# Recognition of a helical surface on ribonuclease M5

The surface of Bacillota ribonuclease M5 covered by this 65-residue minibinder is made of helices and their adjoining loops. It presents a patch of aromatic and aliphatic side chains, accompanied by lysines, an arginine and some acidic groups.

Target sequence: MKTIKEVVIVEGKTDTATIQKLFDVQTIETHGLAIDDAVLDLIEQAQKSRGVIVLTDPDYPGMQIRNKIMQRVPEAKHAFVNKKDAIGDKKLGIAEAREEAIISALENLVTFSNDQETISWKEFISLDIIGDKARRLQIYDLFHLGYGNAKTLFKRLNLARITKQDILNKLGESK

Starting binder sequence: MEGLFDDVELTPAERRFLRKNYRILMKVPGDKKAVDEVLSYMFYKLESDEALKKVKILEDVFLKQ

Co-folded model of the target and the binder:
């Protein structure tokens, strides 16, 4: 059983149980959108000691929790499970995801940085992503950035320090 | 060009914002620095895919000179 040294931030107990079947790992559970300062303080301390990985459900509440953690703990690493891989018979979430999807998410961590932009708005527009949902979702998937609209993609590409050239290389469109 | 902002998928606020900044662009079409600053402002203030499509069109129109 592989060990993860970082503390994995999840939404609840079923997520913890799911991940601990696959990995020797500790978790902090946020228990939904009402993440309070006490939980955020624990996450911040865990980052300082062991590091943290954020792994929330691929839905709107999960995105909001991730954003709150990112604002408080910008050094956190991020794991994304695609929505298509987390749909169960009756529910959507990490606990419903295939084992391979969880393993892949935790093996393809994203670190965000709020430094200068790596891709400008002009470069982003030049990629012909706006108005092309299939191309947008392809880029989200190739860089393990989750899901969202064009503006969210632009923000995450910059936070993940991805350049226009990186995108063209991944799409097979390098000049 | 006025029909560009009549898109039903735009909110009334988005239409007003796009029209206001289009009028500013019309006042400085040869000033590429000013055009760039206005388009940058519009890109960063707008959130919806439909509104950003209009910024893409305006970028083509005003910066392809």
């Amino acid at each position: 059983m592989k060990t993860i040294k970082e503390v994995v931030i999840v939404e609840g107990k079923t997520d913890t149980a799911t991940i601990q079947k696959l990995f020797d790992v500790q978790t902090i559970e946020t228990h939904g959108l009402a993440i309070d300062d006490a939980v955020l303080d624990l996450i911040e301390q865990a980052q300082k000691s062991r590091g943290v990985i954020v792994l929330t459900d691929p839905d709107y509440p999960g995105m909001q929790i991730r954003n709150k953690i990112m604002q408080r703990v910008p050094e956190a690493k991020h794991a994304f499970v695609n929505k298509k891989d987390a749909i169960g018979d009756k529910k959507l979430g990490i606990a419903e995801a295939r084992e391979e999807a969880i393993i892949s998410a935790l093996e393809n961590l994203v670190t965000f940085s709020n430094d200068q932009e790596t891709i400008s708005w002009k470069e982003f527009i030049s990629l012909d992503i706006i108005g092309d949902k299939a191309r947008r979702l392809q880029i989200y998937d190739l860089f393990h950035l989750g899901y969202g609209n064009a503006k969210t993609l632009f923000k995450r590409l910059n936070l993940a320090r991805i350049t226009k050239q990186d995108i063209l290389n991944k799409l097979g469109e390098s000049k | 060009m006025e029909g560009l902002f009549d898109d039903v998928e735009l909110t009334p606020a988005e239409r007003r914002f796009l029209r206001k900044n289009y009028r500013i662009l019309m006042k400085v079409p040869g000033d590429k620095k000013a055009v760039d600053e206005v388009l940058s402002y519009m890109f960063y203030k707008l959130e919806s895919d439909e509104a950003l499509k209009k910024v893409k069109i305006l970028e083509d129109v005003f910066l392809k000179q």

The target's nonpolar patch includes Trp121, Phe124, Ile125, Ile130 and Phe154, and its basic residues include Lys122, Arg136, Lys151 and Lys155. The binder meets them with its third and fourth helices and the loop between. Throughout, residues numbered above 100 are the target's, and the rest are the binder's.

Each step is compared with the current lead, the best design up to that point. All structures and binding effects described here are computational estimates, which only experiments could confirm.

## The aromatic pair of the third helix

Step 1 changes phenylalanine 43 to glutamine. The binder's Phe43 rests against the target's Trp121, Phe124, Ile125, Lys151 and Phe154, and its backbone hydrogen-bonds to Lys151. The variant underperforms the starting design in silico by a wide margin, and no reliable binding pose emerges. A flexible polar amide is probably a poor replacement for a ring in such nonpolar surroundings.

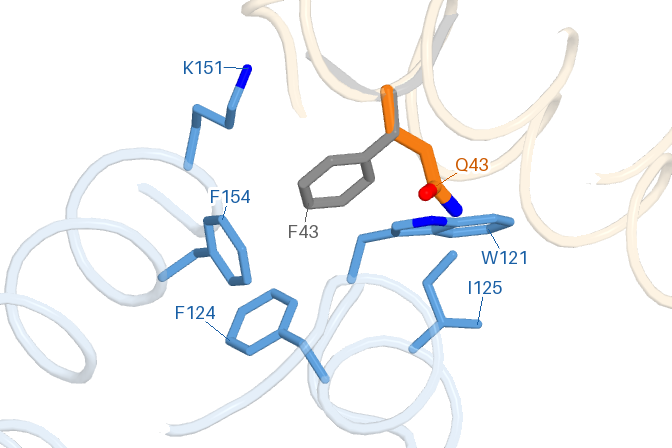
Phenylalanine 43 (gray) to glutamine (orange), overlaid on the earlier pose, with the target's Trp121, Phe124, Ile125, Lys151 and Phe154 in blue. Dashes in these pictures mark polar contacts in a single prediction; the text goes by what most predictions agree on, which may be fewer bonds.

Step 2 takes the same ring, phenylalanine 43, to tyrosine. In silico it underperforms severely, and its placement on the target is uncertain. Tyrosine adds only a hydroxyl, which suggests that the site lacks either room or a hydrogen-bond partner for that group.

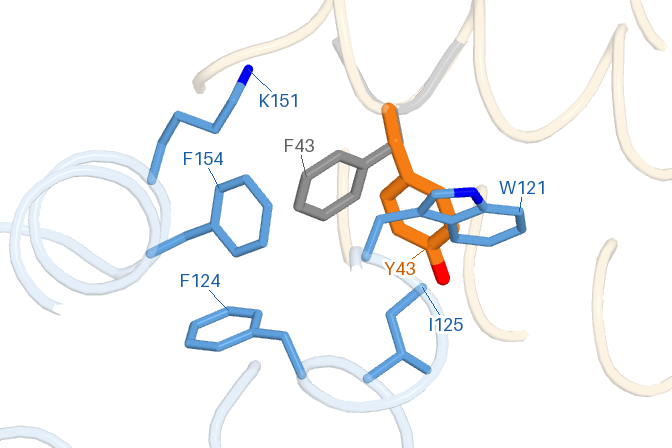
Phenylalanine 43 to tyrosine, overlaid on the earlier pose near the target's Trp121, Phe124 and Phe154.

Step 3 changes tyrosine 44 to glutamate. Tyr44 lies against Trp121 and Phe154 and hydrogen-bonds to Glu117, while its backbone bonds to Lys151. This substitution underperforms in silico, leaving no dependable pose. Glutamate gives up the aromatic surface and may also be repelled by Glu117.

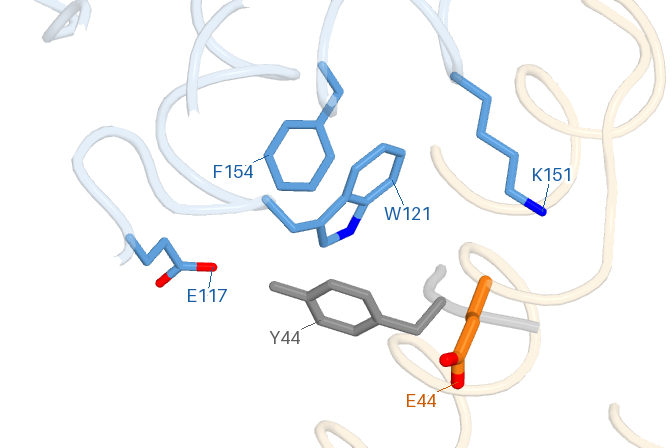
Tyrosine 44 to glutamate, with the target's Glu117, Trp121, Lys151 and Phe154.

Step 4 alters the same contacts by changing tyrosine 44 to tryptophan. The result greatly underperforms in silico and cannot be placed with confidence. Aromatic character alone seems insufficient: the bulkier indole may not fit, and it has no hydroxyl to offer Glu117.

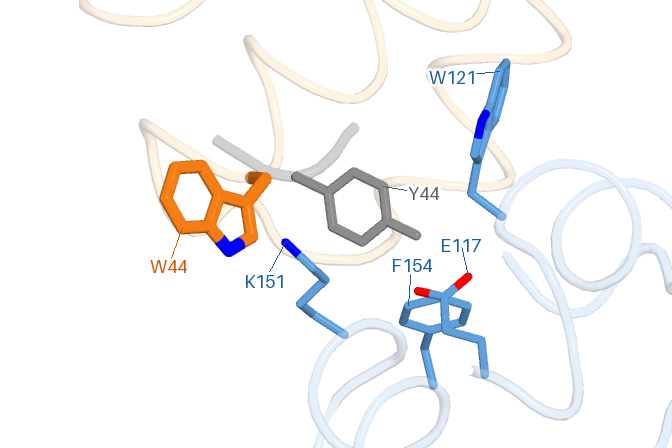
Tyrosine 44 to tryptophan, overlaid on the earlier pose beside the target's Glu117, Trp121, Lys151 and Phe154.

## The nonpolar patch and its surroundings

Step 5 changes lysine 53 to glutamate in the fourth helix, where the lysine touches the target's Ile130. The variant outperforms the starting design in silico and becomes the current lead. Glu53 retains Ile130 and also reaches Gly131. It forms no salt bridge, but an acid may suit this lysine-rich surface better than another positive charge does.

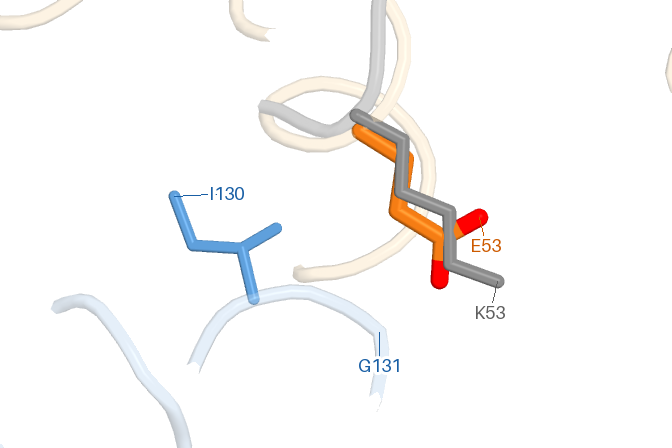
Lysine 53 to glutamate, with the target's Ile130 and Gly131.

Step 6 changes phenylalanine 43 to histidine, replacing the ring that sits among Trp121, Phe124 and Phe154. It heavily underperforms the current lead in silico, with no trustworthy pose. The smaller, more polar imidazole presumably matches these neighbors less well than a phenyl ring.

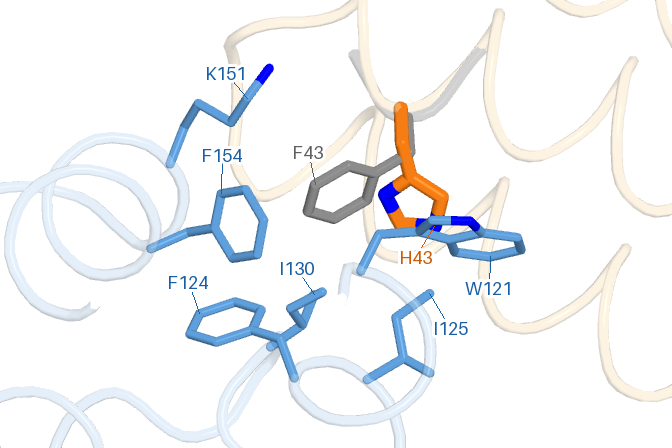
Phenylalanine 43 to histidine, overlaid on the earlier pose among the target's Trp121, Phe124, Ile125, Ile130, Lys151 and Phe154.

Step 7 combines threonine 11 to serine, in a loop, with aspartate 60 to tyrosine, in the fourth helix. Neither original residue is in sustained contact with the target. Together the substitutions outperform the current lead in silico, and both are carried forward. The new residues make no lasting contact either, so the contacts do not explain the gain, and neither substitution can be credited alone.

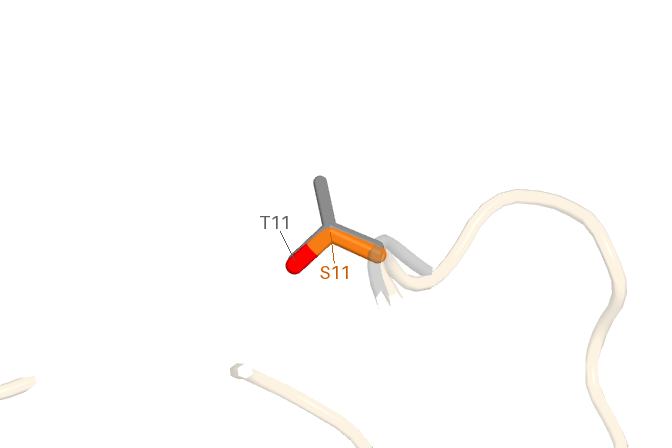
Threonine 11 to serine, with no target residue near enough to be drawn.

## The connecting loop and the fourth helix

Step 8 changes glutamate 47 to phenylalanine. From the binder's connecting loop, Glu47 forms salt bridges with Lys151 and Lys155, and its backbone hydrogen-bonds to Asn149. In silico the variant underperforms sharply, and its binding geometry is unresolved. Loss of the charge pairing is the likely cause.

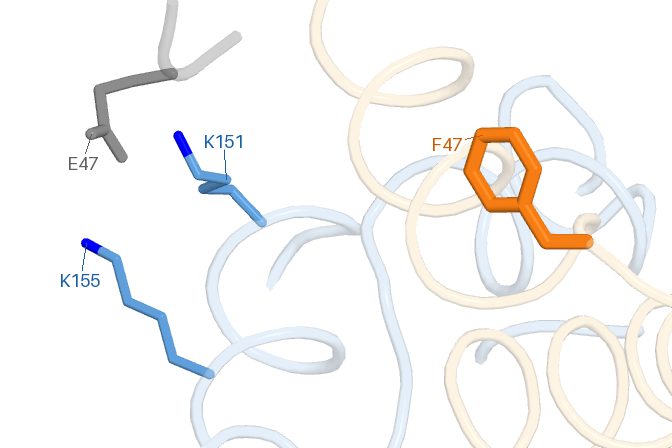
Glutamate 47 to phenylalanine, overlaid on the earlier pose beside the target's Lys151 and Lys155.

Step 9 changes glutamate 59 to tyrosine, at a position that leans on Trp121. This design outperforms the current lead in silico and takes its place. Tyr59 touches Lys122 and Ile125 as well as Trp121. The binder's Tyr60 now meets Ile125 too, while its Lys56 loses a salt bridge to Asp128. Broader coverage of the nonpolar patch plausibly outweighs that loss.

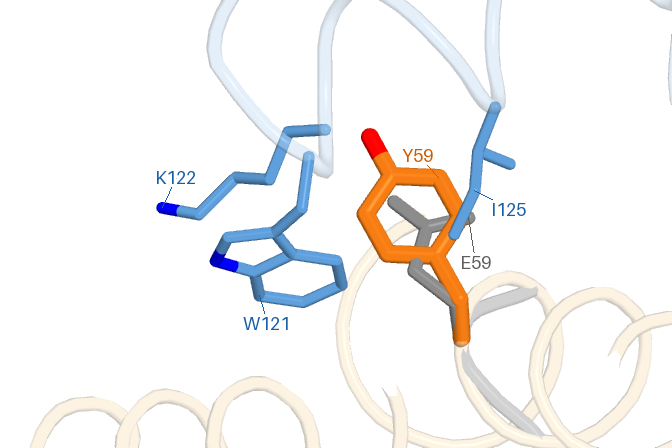
Glutamate 59 to tyrosine, with the target's Trp121, Lys122 and Ile125.

Step 10 changes glutamate 47 to methionine, replacing the partner of Lys151 and Lys155. It underperforms by a large margin in silico and yields no convincing complex. Methionine has similar reach and flexibility, which points to the missing charge as the problem.

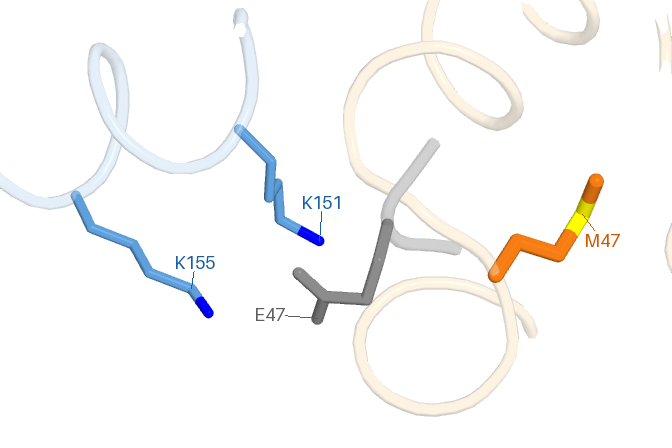
Glutamate 47 to methionine, overlaid on the earlier pose beside the target's Lys151 and Lys155.

Step 11 takes the same salt-bridging residue, glutamate 47, to valine. This too strongly underperforms in silico, without a settled pose. Aromatic, flexible and branched nonpolar replacements fare alike, consistent with a need for the carboxylate.

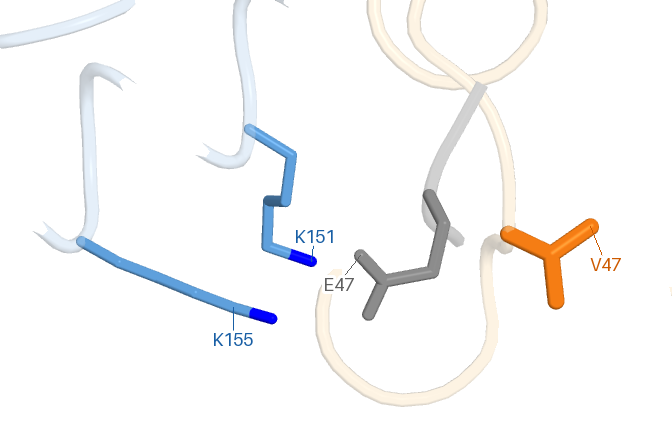
Glutamate 47 to valine, overlaid on the earlier pose beside the target's Lys151 and Lys155.

## Packing around the target's Trp121 and Ile130

Step 12 changes tyrosine 44 to asparagine. In the current lead, the tyrosine contacts Glu117, Trp121 and Phe154 and hydrogen-bonds to Glu117. The variant underperforms in silico. Asn44 preserves only the backbone bond to Lys151, apparently being too short to reach the tyrosine's other partners.

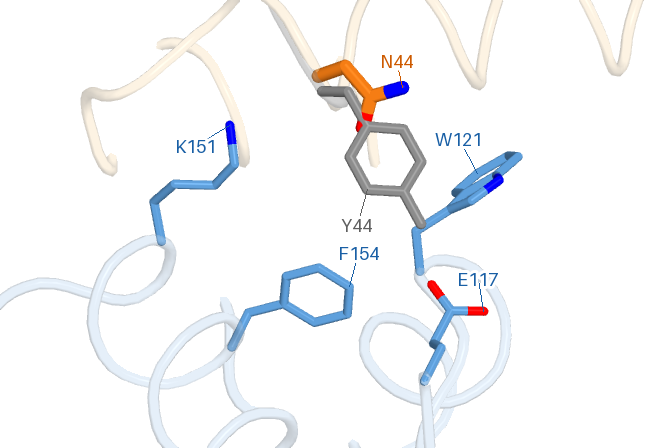
Tyrosine 44 to asparagine, with the target's Glu117, Trp121, Lys151 and Phe154.

Step 13 changes leucine 52 to isoleucine, where the leucine nestles against Ile130 and Lys151. In silico the isomer underperforms drastically, and no pose is assigned with confidence. Since size and hydrophobicity hardly change, shape is the probable reason: branching nearer the backbone may disturb the packing or the helix.

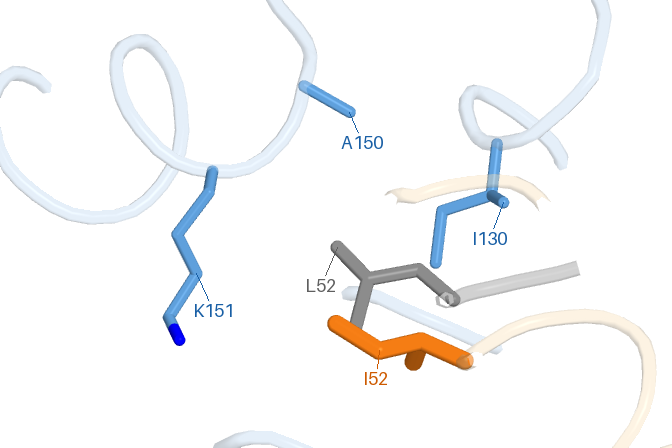
Leucine 52 to isoleucine, overlaid on the earlier pose near the target's Ile130, Ala150 and Lys151.

Step 14 pairs serine 40 to leucine with glutamate 53 to histidine. Ser40 touches Trp121, and Glu53 lies against Ile130 and Gly131. The pair greatly underperforms the current lead in silico. Leu40 still meets Trp121, His53 only grazes Ile130, and Lys56 regains its salt bridge to Asp128. Crowding at position 40 or lost contact and charge at 53 could be responsible, but the effects cannot be separated.

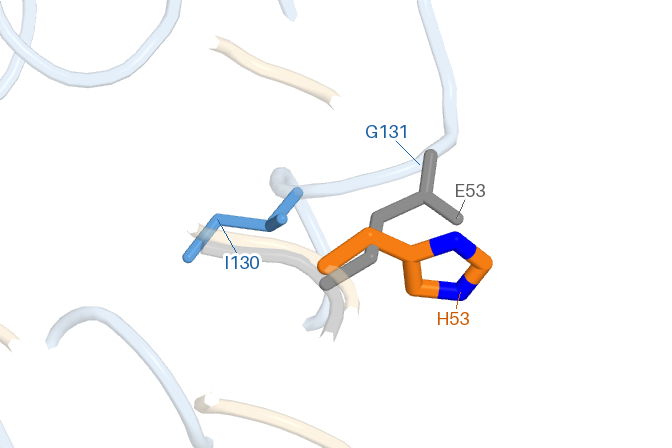
Glutamate 53 to histidine, with the target's Ile130 and Gly131.

Step 15 joins tyrosine 44 to alanine with tyrosine 60 to serine. The former ring contacts Glu117, Trp121 and Phe154, and the latter Ile125. In silico, the combination underperforms. Ala44 keeps just the backbone bond to Lys151 and Ser60 has no persistent contact, although Ser40 gains a hydrogen bond to Trp121 and Lys56 pairs with Asp128. These polar gains seem not to repay the removal of the rings, whose separate contributions are unknown.

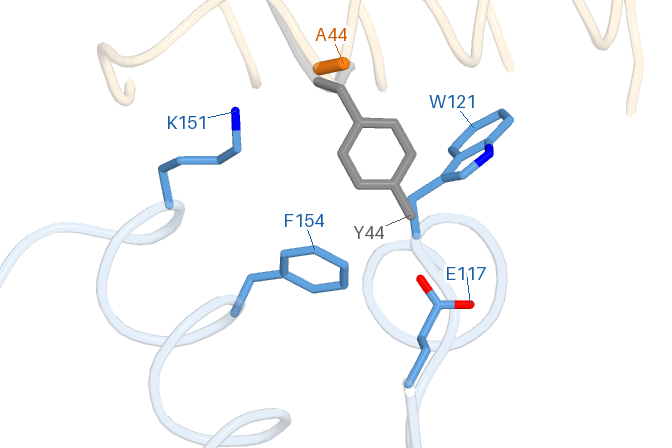
Tyrosine 44 to alanine, with the target's Glu117, Trp121, Lys151 and Phe154.

Step 16 changes phenylalanine 43 to tyrosine, within the nonpolar patch, and glutamate 53 to asparagine, beside Ile130 and Gly131. The design underperforms severely in silico and has no well-defined position on the target. Tyr43 alone has a similar effect in step 2, so it may suffice to explain this result, leaving the role of Asn53 open.

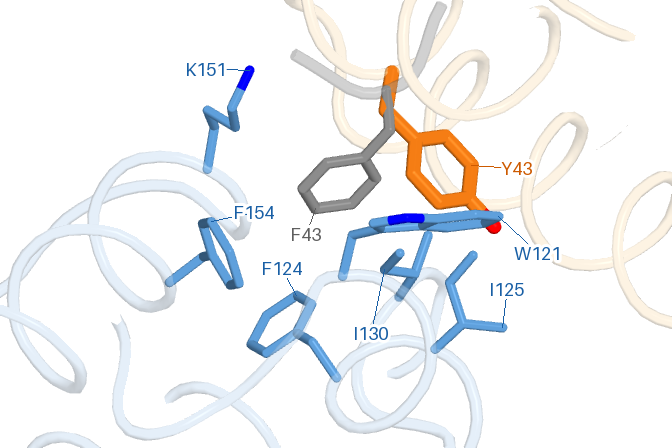
Phenylalanine 43 to tyrosine, overlaid on the earlier pose among the target's Trp121, Phe124, Ile125, Ile130, Lys151 and Phe154.

Step 17 changes serine 40 to tyrosine, where the serine abuts Trp121. Against the current lead, it underperforms in silico. Tyr40 maintains that contact, but the binder's Tyr44 loses its hydrogen bond to Glu117 and its packing against Trp121 and Phe154. The new ring probably displaces Tyr44, one helical turn away.

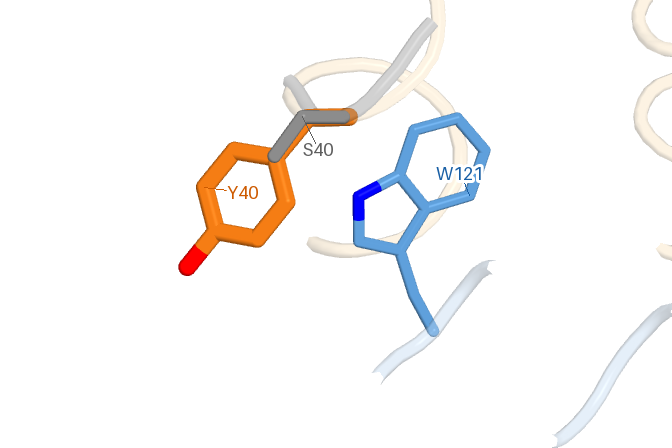
Serine 40 to tyrosine, with the target's Trp121.

## The interface as a whole

The best design overall comes from step 9, and it far outperforms the starting binder in silico. It carries threonine 11 to serine, lysine 53 to glutamate, glutamate 59 to tyrosine and aspartate 60 to tyrosine.

Final binder sequence: MEGLFDDVELSPAERRFLRKNYRILMKVPGDKKAVDEVLSYMFYKLESDEALEKVKILYYVFLKQ

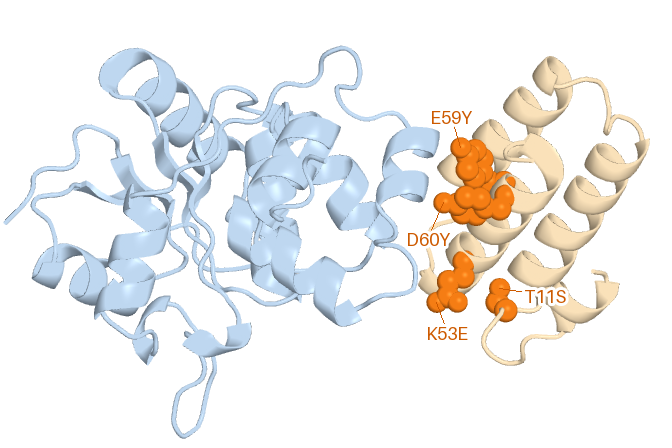
The final complex, with the target in pale blue, the binder in pale orange and the side chains that differ from the start as orange spheres.

The predictions favor an interface carried by binder positions 43, 44, 47 and 52. They prefer phenylalanine at 43 for the nonpolar patch, and tyrosine at 44 to combine ring packing with a hydrogen bond to Glu117. Glutamate at 47 complements Lys151 and Lys155, and leucine at 52 fits against Ile130 and Lys151. The binder's Asp36 and Asp49 pair with Lys122 and Arg136, respectively, although no step tests them.

Around this core, the predictions favor glutamate at 53, tyrosine at 59 and a small residue such as serine at 40. Tyr60 adds contact with Ile125, but its individual benefit is not isolated. The changes to avoid, for the sake of predicted binding, are added polarity at 43, a smaller or bulkier side chain at 44, nonpolar replacements at 47, branching near the backbone at 52 and a large ring at 40.